Mutations in a minibinder designed against a Deinococcus monooxygenase family protein

The target is an antibiotic biosynthesis monooxygenase family protein from Deinococcus.

Target sequence: MYARVVMVMIRQGKTEGTVEIFQDALIPVLREQAGFRGARLLTDANSGKGLMITLWESEAQMRANEASGFFREQLARFAPVLSAPPSAEHYEVSVSV

Starting binder sequence: MSELEEEIEFYKEYIKKAIELEKRRIKRFKRLLKEHANDPELRKKLERKLRHAQELLEGYREAKETWLEPLEEKLRERRRRNQ

The predicted pose of the binder on its target:
């Protein structure tokens, strides 16, 4: 199992809007992607920092999703609520409960 | 074209199209509010949608500074290193 972790900086006052985009726009289309296993949105109201985490059955499926342009298009949906361009990192999930 | 140049061009076009879309939605919701002035529940729903579209329009206009400018600076910096 692999994870893509996207660090975001949420514009002041836009946490609820970010949650809405994640929940209402992103999750429905993620569920249609091959290998998608789950997602988490973590937020810290003090710093404005957030982590958008998507989980994939395999690295190959995660990379195919990224190469398809899907990821870039979905990140652009968040442009109105972020104070900086997001950055992405990729991890193997070594332990999951 | 580099991956960074492609990313910048993609976001420029996306933001441009998103602004145009929200402008059209704002015009549409304003028209519908006039046409359905006698329906209080529909009017409340349309006012929420109009306000949301206006917020998105403002957010996309600001994204030129928050998204594009930092990425363009990253591209300029990369080009200086590759000289």
């Amino acid at each position: 199992m692999y994870a893509r972790v996207v660090m975001v900086m949420i514009r002041q006052g836009k946490t609820e809007g970010t949650v809405e985009i994640f929940q209402d726009a992103l999750i429905p289309v993620l569920r249609e992607q091959a290998g998608f296993r789950g997602a988490r949105l973590l937020t810290d109201a003090n710093s404005g920092k957030g982590l958008m985490i998507t989980l994939w059955e395999s690295e190959a499926q995660m990379r195919a999703n990224e190469a398809s342009g899907f990821f870039r298009e979905q990140l652009a949906r968040f442009a109105p609520v972020l104070s900086a361009p997001p950055s992405a990192e990729h991890y193997e999930v070594s332990v999951s409960v | 074209m580099s991956e960074l140049e492609e990313e910048i061009e993609f976001y420029k076009e996306y933001i441009k199209k998103a602004i145009e879309l929200e402008k059209r939605r704002i015009k549409r919701f304003k028209r519908l509010l006039k046409e359905h002035a006698n329906d209080p529940e529909l009017r409340k729903k349309l006012e929420r949608k109009l306000r949301h579209a206006q917020e998105l329009l403002e957010g996309y206009r600001e994204a030129k500074e928050t998204w594009l400018e930092p990425l363009e600076e990253k591209l300029r910096e990369r080009r200086r290193r590759n000289q």

Nothing here has been measured in a laboratory: all structures are computed, and the effect of each mutation is judged from the predicted interface.

Mutant 1. The starting binder is the first template, the best design so far, on which a mutant is built and against which it is compared. Tyr14 to Phe and Leu56 to Pro are made together. Tyr14, in the binder's first helix, rests on target Ala76, and Leu56, in its second helix, rests on target Pro80. With this pair on the binder, predicted binding is far down relative to the template, which is kept. The model finds no reliable placement for the mutant. Proline lacks the backbone NH that a helix needs and may distort the second helix, although the loss of the tyrosine hydroxyl could also contribute.

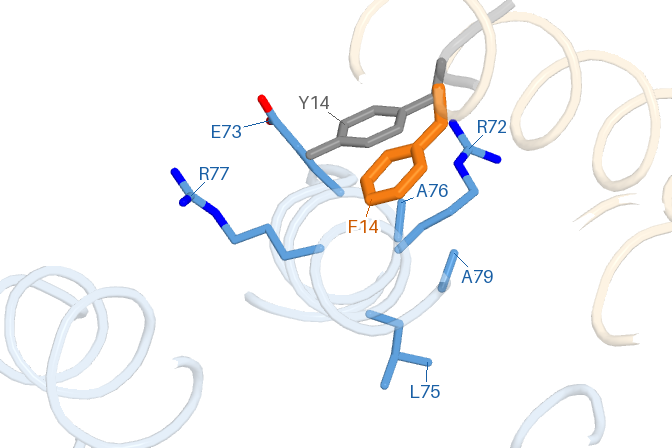
Tyr14 to Phe near target Arg72, Glu73, Ala76 and Arg77, with the old side chain in gray, the new one in orange and target residues in blue. In every panel, a dashed line is a polar contact in that particular model; a bond that most other predictions lack is treated as absent in the text.

Mutant 2. Tyr14 to Gln is combined with Tyr60 to Phe. Binder Tyr14 touches target Ala76, while Tyr60, in the second helix, lies against target Ala79 and Pro80. The variant is predicted to bind much less strongly and is discarded. Again no trustworthy complex emerges. Glutamine replaces a broad ring with a flexible polar chain, plausibly a poor cover for an alanine, but this mutant alone cannot separate the two mutations.

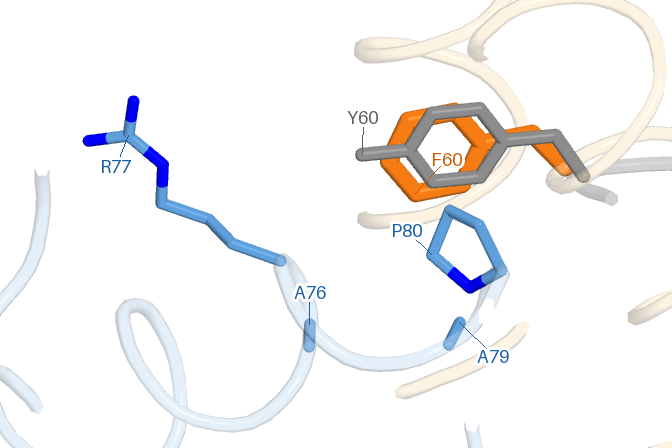
Tyr60 to Phe, with target Ala76, Arg77, Ala79 and Pro80.

Mutant 3. Binder Leu56, which packs against target Pro80, is changed to Phe. When this mutation is introduced, the modelled complex is about as tight as before, and the template is unchanged. Phe56 keeps Pro80 and also reaches target Ile21, and binder Glu55 forms a salt bridge with target Lys14. The site evidently has room for a larger hydrophobic group, though the added contacts bring no clear advantage.

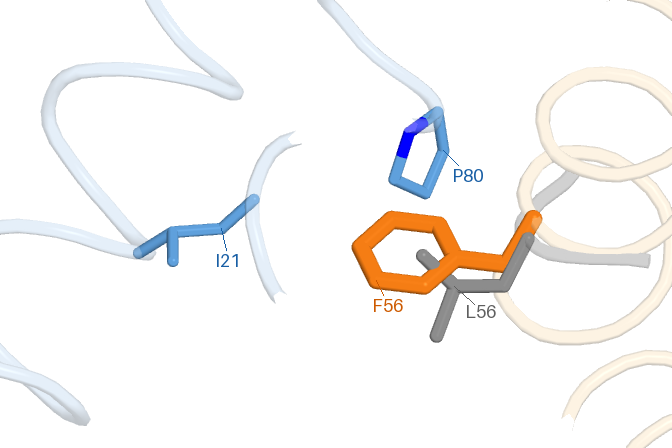
Leu56 to Phe, with target Ile21 and Pro80.

Mutant 4. Tyr60 to Phe is made alone, removing the hydroxyl from the binder ring that covers target Ala79 and Pro80. Predicted binding is essentially flat against the template, so the mutation is not adopted. Phe60 touches the same residues, suggesting that the ring does the work here. The result also points to Gln14 as the likelier cause of the loss in mutant 2.

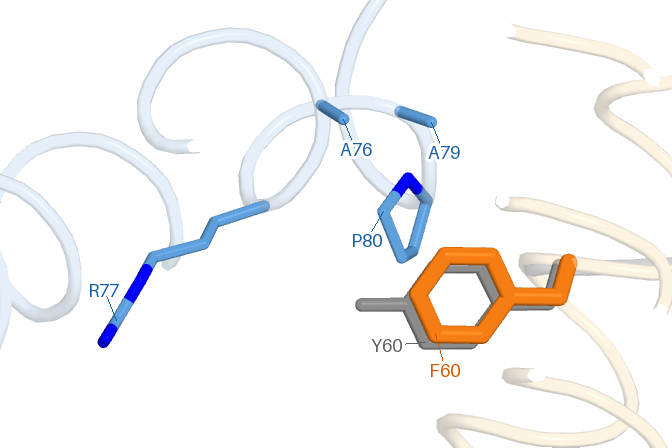
Tyr60 to Phe, shown beside target Ala76, Arg77, Ala79 and Pro80.

Mutant 5. The mutations are Phe10 to Lys, Tyr11 to Gln and Leu56 to Glu. In the binder's first helix, Phe10 packs against target Arg72 and Glu73, and Tyr11 against target Arg72 and Ala76; binder Leu56 meets target Pro80. This variant is expected to bind far less strongly and is dropped. It cannot be placed on the target with confidence. Polar or charged groups replace largely hydrophobic ones on both helices, which probably removes much of the packing surface, but the share of each mutation is unknown.

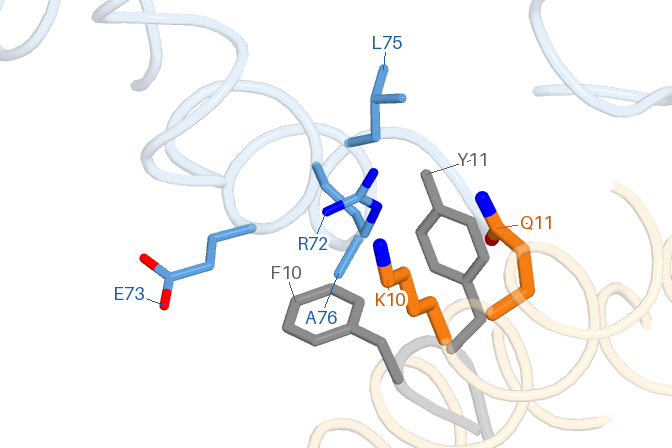
Phe10 to Lys and Tyr11 to Gln, with target Arg72, Glu73, Leu75 and Ala76.

Mutant 6. Glu7, a residue of the binder's first helix with no persistent target contact, is changed to Leu. With Leu7 introduced, the predicted complex is weaker, and the template stays. Leu7 packs against target Arg72, but other contacts are rearranged. Binder Tyr11 trades Arg72 for target Pro86, binder Thr66 leaves target Ser83, and binder Trp67 leaves target Leu75. Trp67 gains a hydrogen bond to the backbone of target Leu82, and binder Ile15 reaches target Ala79. The new arrangement may fit less well overall, although the contacts give no single clear cause.

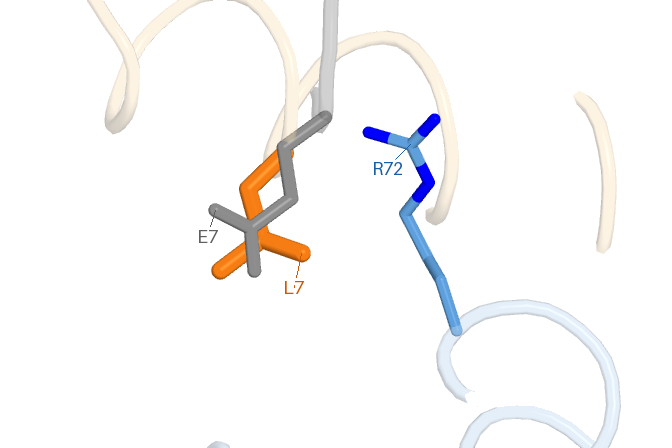
Glu7 to Leu, with target Arg72.

Mutant 7. Thr66, in the binder's second helix, touches Ser83 in a target loop and is changed to Val. With Val66 on the binder, computed binding is down relative to the template, which is retained. Valine still packs against Ser83, while binder Trp67 loses target Leu75. Because valine is nearly the shape of threonine but has no hydroxyl, the result suggests that this position, close to target Arg11 and Ser83, prefers a polar group.

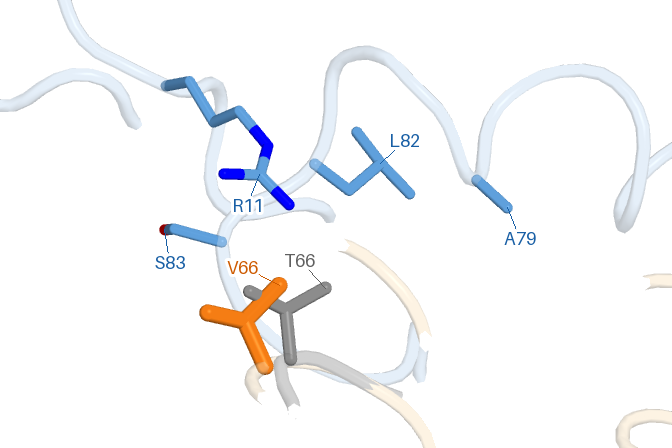
Thr66 to Val, with target Arg11, Ala79, Leu82 and Ser83.

Mutant 8. Ala63 to Thr, Thr66 to Leu and Trp67 to Tyr are combined in the second helix. Binder Ala63 sits against target Ala79 and Thr66 against target Ser83, while Trp67 spreads over target Leu75, Ala76, Ala79, Leu82, Pro85 and Pro86. The variant is predicted to bind much more weakly and is not carried forward. No dependable binding orientation is found. Tyrosine may be too small to fill the tryptophan site, threonine may crowd Ala79, and leucine removes the polar group at position 66; these effects cannot be told apart.

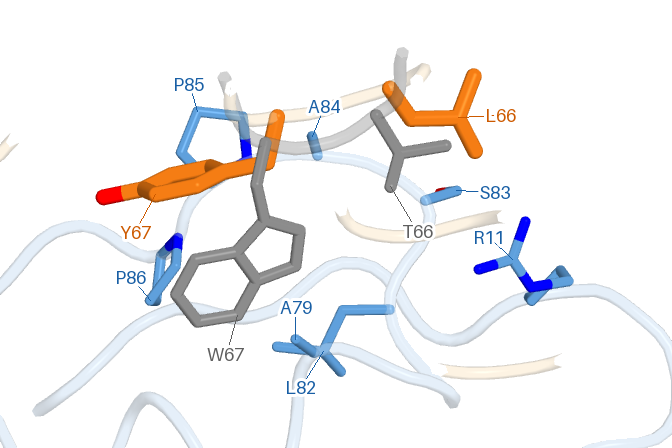
Trp67 to Tyr and Thr66 to Leu, with target Arg11, Ala79 and the loop from Leu82 to Pro86.

Mutant 9. Pro70, which lies in the binder's second helix and touches target Pro85, is changed to Phe. When Phe70 is introduced, the modelled complex is tighter, and this mutant becomes the template. The ring packs against both Ala84 and Pro85 of the target. Binder Trp67 gives up target Leu75 but gains Ala84 and a hydrogen bond to the Leu82 backbone, and binder Thr66 no longer packs against target Ser83. An aromatic face probably suits this nonpolar stretch of loop, and removing a proline may also make the binder helix more regular.

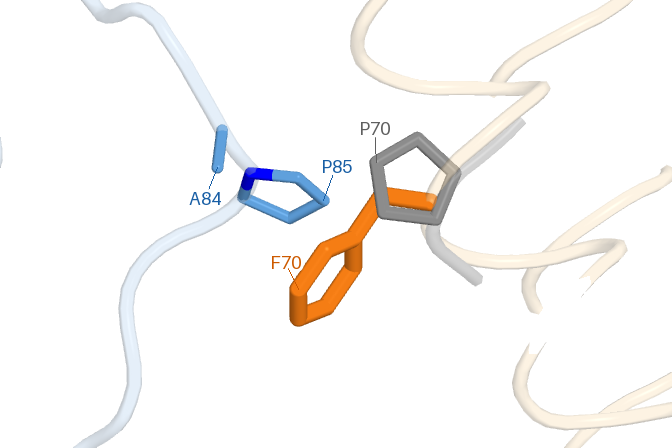
Pro70 to Phe, with target Ala84 and Pro85.

Mutant 10. Leu56 to Phe is paired with Thr66 to Asp. In the current template, binder Leu56 packs against target Pro80, and Thr66 hydrogen-bonds to target Arg11 and the backbone of Ser83. With both mutations on the binder, predicted binding is up, and both pass into the new template. Phe56 spans target Ile21 and Pro80, and Asp66 replaces the threonine hydrogen bonds with a salt bridge to Arg11. Charge pairing is a plausible source of the gain, since Phe56 alone is neutral in mutant 3. That comparison uses an earlier template, however, and Asp66 is not tested alone.

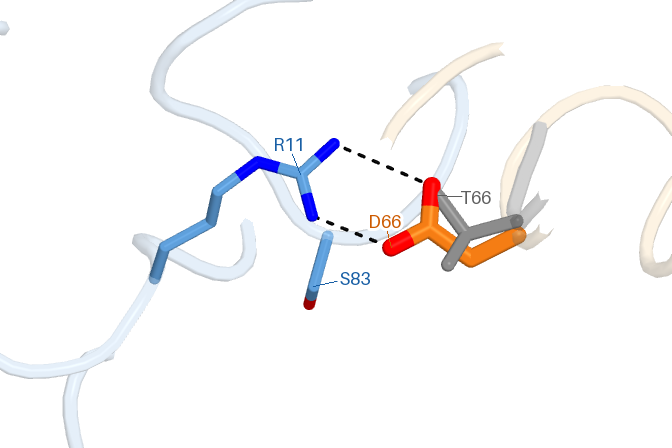
Thr66 to Asp, with target Arg11 and Ser83.

Mutant 11. His52 to Leu, Tyr60 to Phe and Arg61 to Tyr are made in the second helix. Binder His52 and Arg61 have no lasting contact with the target, and Tyr60 covers target Ala79 and Pro80. The variant is expected to bind more strongly and becomes the template, with all three mutations. Leu52 packs against target Glu16 and Glu20, presumably along their aliphatic portions, and binder Arg48 now forms salt bridges with both. Binder Tyr14 adds target Arg77, Phe60 keeps the contacts of the tyrosine, and Tyr61 remains off the interface. Extension onto this acidic target helix may explain the gain, but no single mutation can be credited.

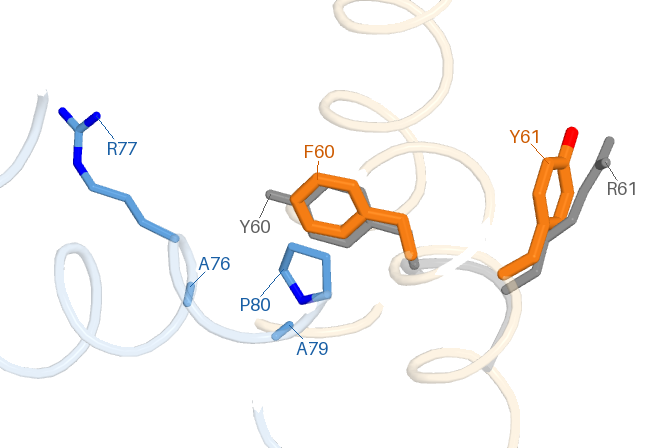
Tyr60 to Phe and Arg61 to Tyr, with target Ala76, Arg77, Ala79 and Pro80.

Mutant 12. The mutations are Arg48 to His, Ala63 to Val and Trp67 to Leu. Binder Arg48 pairs with target Glu16 and Glu20, and Ala63 touches target Ala79. Binder Trp67 packs against target Phe78, Ala79, Leu82, Ala84, Pro85 and Pro86 and hydrogen-bonds to the Leu82 backbone. When these mutations are introduced, the predicted complex is far weaker, and the template is kept. The model gives no credible arrangement of the two chains. Any of the changes could contribute: histidine is shorter than arginine and mostly uncharged, valine is bulkier than alanine, and leucine lacks both the area and the NH of the indole ring.

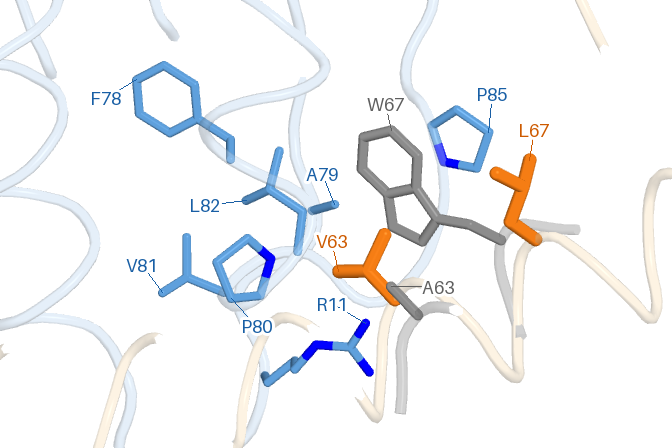
Trp67 to Leu and Ala63 to Val, with target Arg11, Phe78 to Leu82, and Pro85.

Mutant 13. Glu65, in the binder's second helix and without a stable target contact, is changed to Gly. With Gly65 on the binder, modelled binding is down against the template, and the mutation is discarded. Glycine makes no target contact either, so the contacts do not explain the loss. Its flexibility may destabilize the helix just before binder Asp66 and Trp67.

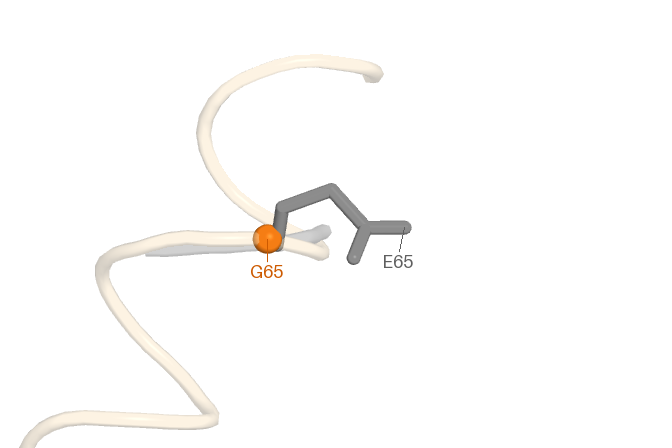
Glu65 to Gly, with no target residue near enough to be drawn.

Mutant 14. Binder Phe70, which covers target Ala84 and Pro85, is returned to Pro. The variant is predicted to bind far less strongly, so Phe70 stays in the template. Pro70 makes no steady contact with the target, and a new contact between binder Phe10 and target Ala76 does not compensate. Together with mutant 9, this supports the value of phenylalanine here, whether through packing on the loop, a more regular helix or both.

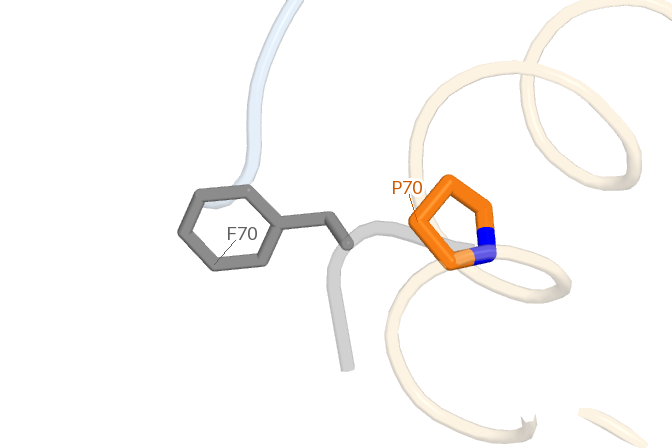
Phe70 to Pro, with no target residue within drawing distance.

Mutant 15. Tyr14 to Gln is made alone, replacing the binder ring that lies on target Ala76 and Arg77. When Gln14 is introduced, the computed complex is much weaker, and the template is unchanged. Glutamine keeps Ala76 but loses Arg77. Contacts on the other binder helix also disappear: Arg48 with target Glu16, Leu52 with target Glu20, and Phe56 with target Gly17. The tyrosine therefore seems to help seat the whole binder, consistent with mutant 2.

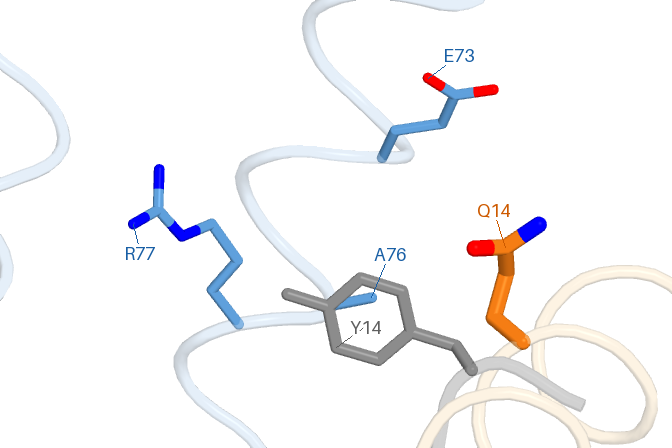
Tyr14 to Gln, with target Glu73, Ala76 and Arg77.

Mutant 16. Asp39 to Ser and Pro40 to Glu alter the loop between the binder helices and the start of the second helix, where neither residue has a steady target contact. With this pair on the binder, predicted binding is about level with the template, which is retained. The new residues also stay clear of the target, which probably explains why they are tolerated.

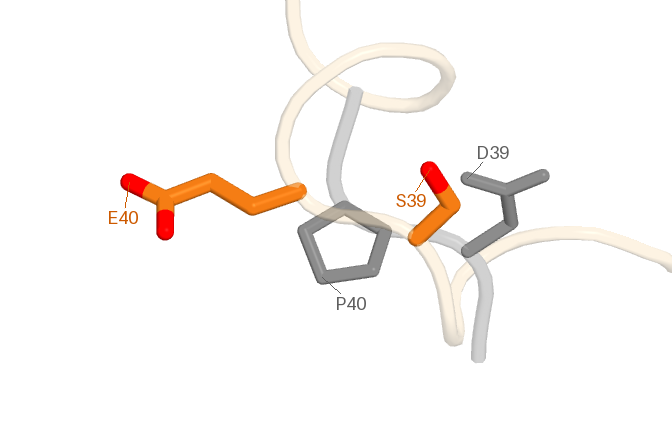
Asp39 to Ser and Pro40 to Glu, with no target residue close enough to show.

Mutant 17. Phe10 to Met is combined with Ala63 to Val. Binder Phe10 packs against target Arg72 and Glu73, and Ala63 against target Ala79. The variant is expected to bind much less strongly and is dropped. The binder shifts on the target, leaving Met10 only grazing Arg72 and Val63 only grazing Pro80. Binder Tyr14 moves from target Arg77 to Arg72 and Glu73, and binder Ala18 meets Arg77. Binder Tyr11 loses target Ala76, and Phe56 loses target Pro80. A branched side chain may not fit opposite Ala79, in keeping with mutants 8 and 12, but loss of the Phe10 ring could equally be responsible.

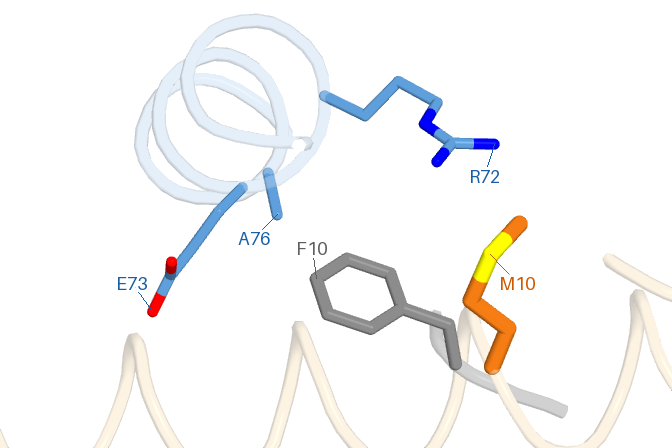
Phe10 to Met, with target Arg72, Glu73 and Ala76.

Mutant 18. His36, near the end of the binder's first helix and not in steady contact with the target, is changed to Tyr. When Tyr36 is introduced, the predicted complex is little different, and the template stays. The tyrosine also lies outside the interface, so its ring presumably has nothing on the target to engage.

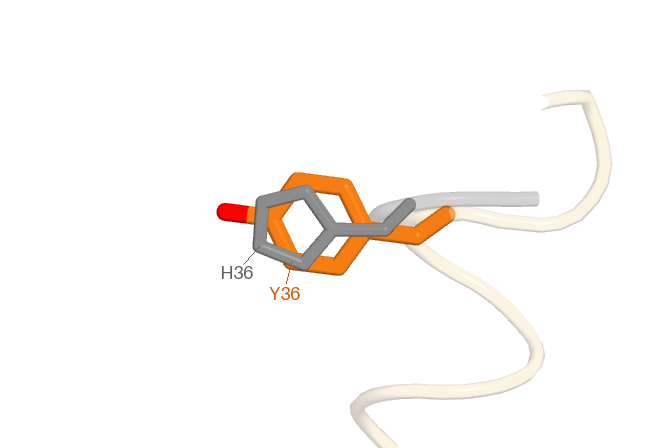
His36 to Tyr, with no target residue near enough to appear.

Mutant 19. Glu7 to Leu is made on the current template, in which binder Glu7 only brushes target Arg72. With Leu7 on the binder, computed binding is roughly flat, and the mutation is not adopted. Leu7 packs against Arg72, this time without the rearrangement seen in mutant 6. The larger interface may hold the binder in place better, but on neither template does the added contact bring a predicted benefit.

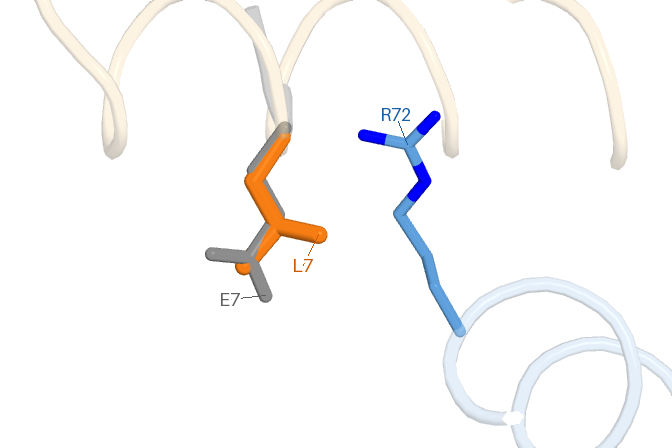
Glu7 to Leu, shown beside target Arg72.

The best design overall is mutant 11, which is predicted to bind far better than the starting binder and has a confidently modelled interface. It carries His52 to Leu, Leu56 to Phe, Tyr60 to Phe, Arg61 to Tyr, Thr66 to Asp and Pro70 to Phe.

Final binder sequence: MSELEEEIEFYKEYIKKAIELEKRRIKRFKRLLKEHANDPELRKKLERKLRLAQEFLEGFYEAKEDWLEFLEEKLRERRRRNQ

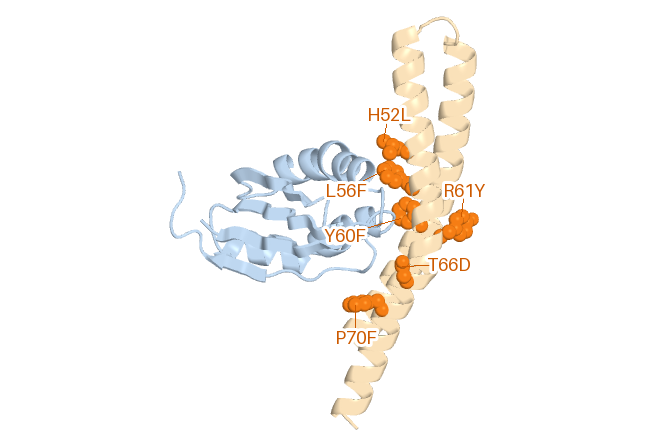
The whole final complex, with the target in pale blue, the binder in pale orange and the side chains that differ from the start as orange spheres.

The predictions favor a binder that lays aromatic side chains along the target helix and loop running from Arg72 to Pro86. The best evidence from single mutations is for binder Tyr14, over target Ala76 and Arg77, and binder Phe70, over target Ala84 and Pro85. Binder Trp67 fills the site between target Phe78 and Pro86 and bonds to the Leu82 backbone, with binder Leu71 adjoining on Pro85. Binder Phe10 and Tyr11 cover target Arg72, Glu73 and Ala76, and the small Ala63 sits against target Ala79. Every mutant that alters Phe10, Tyr11, Ala63 or Trp67 fares much worse, though always with other mutations present. Near target Pro80 there is more latitude, with Leu or Phe accepted at binder position 56 and Tyr or Phe at 60.

Around this core, the favored design matches the target's charges. Binder Glu62 and Asp66 pair with target Arg11, while binder Arg48, Lys49 and Arg51 pair with the acidic patch of target Glu16 and Glu20, where binder Leu52 also packs. The predictions argue against proline or glycine within the contacting stretch of the second helix, a nonpolar residue at position 66 and glutamine at position 14, and, less firmly, against enlarging Ala63 or shrinking Trp67. The substitutions tried at binder positions 7, 36, 39 and 40 offer no predicted gain.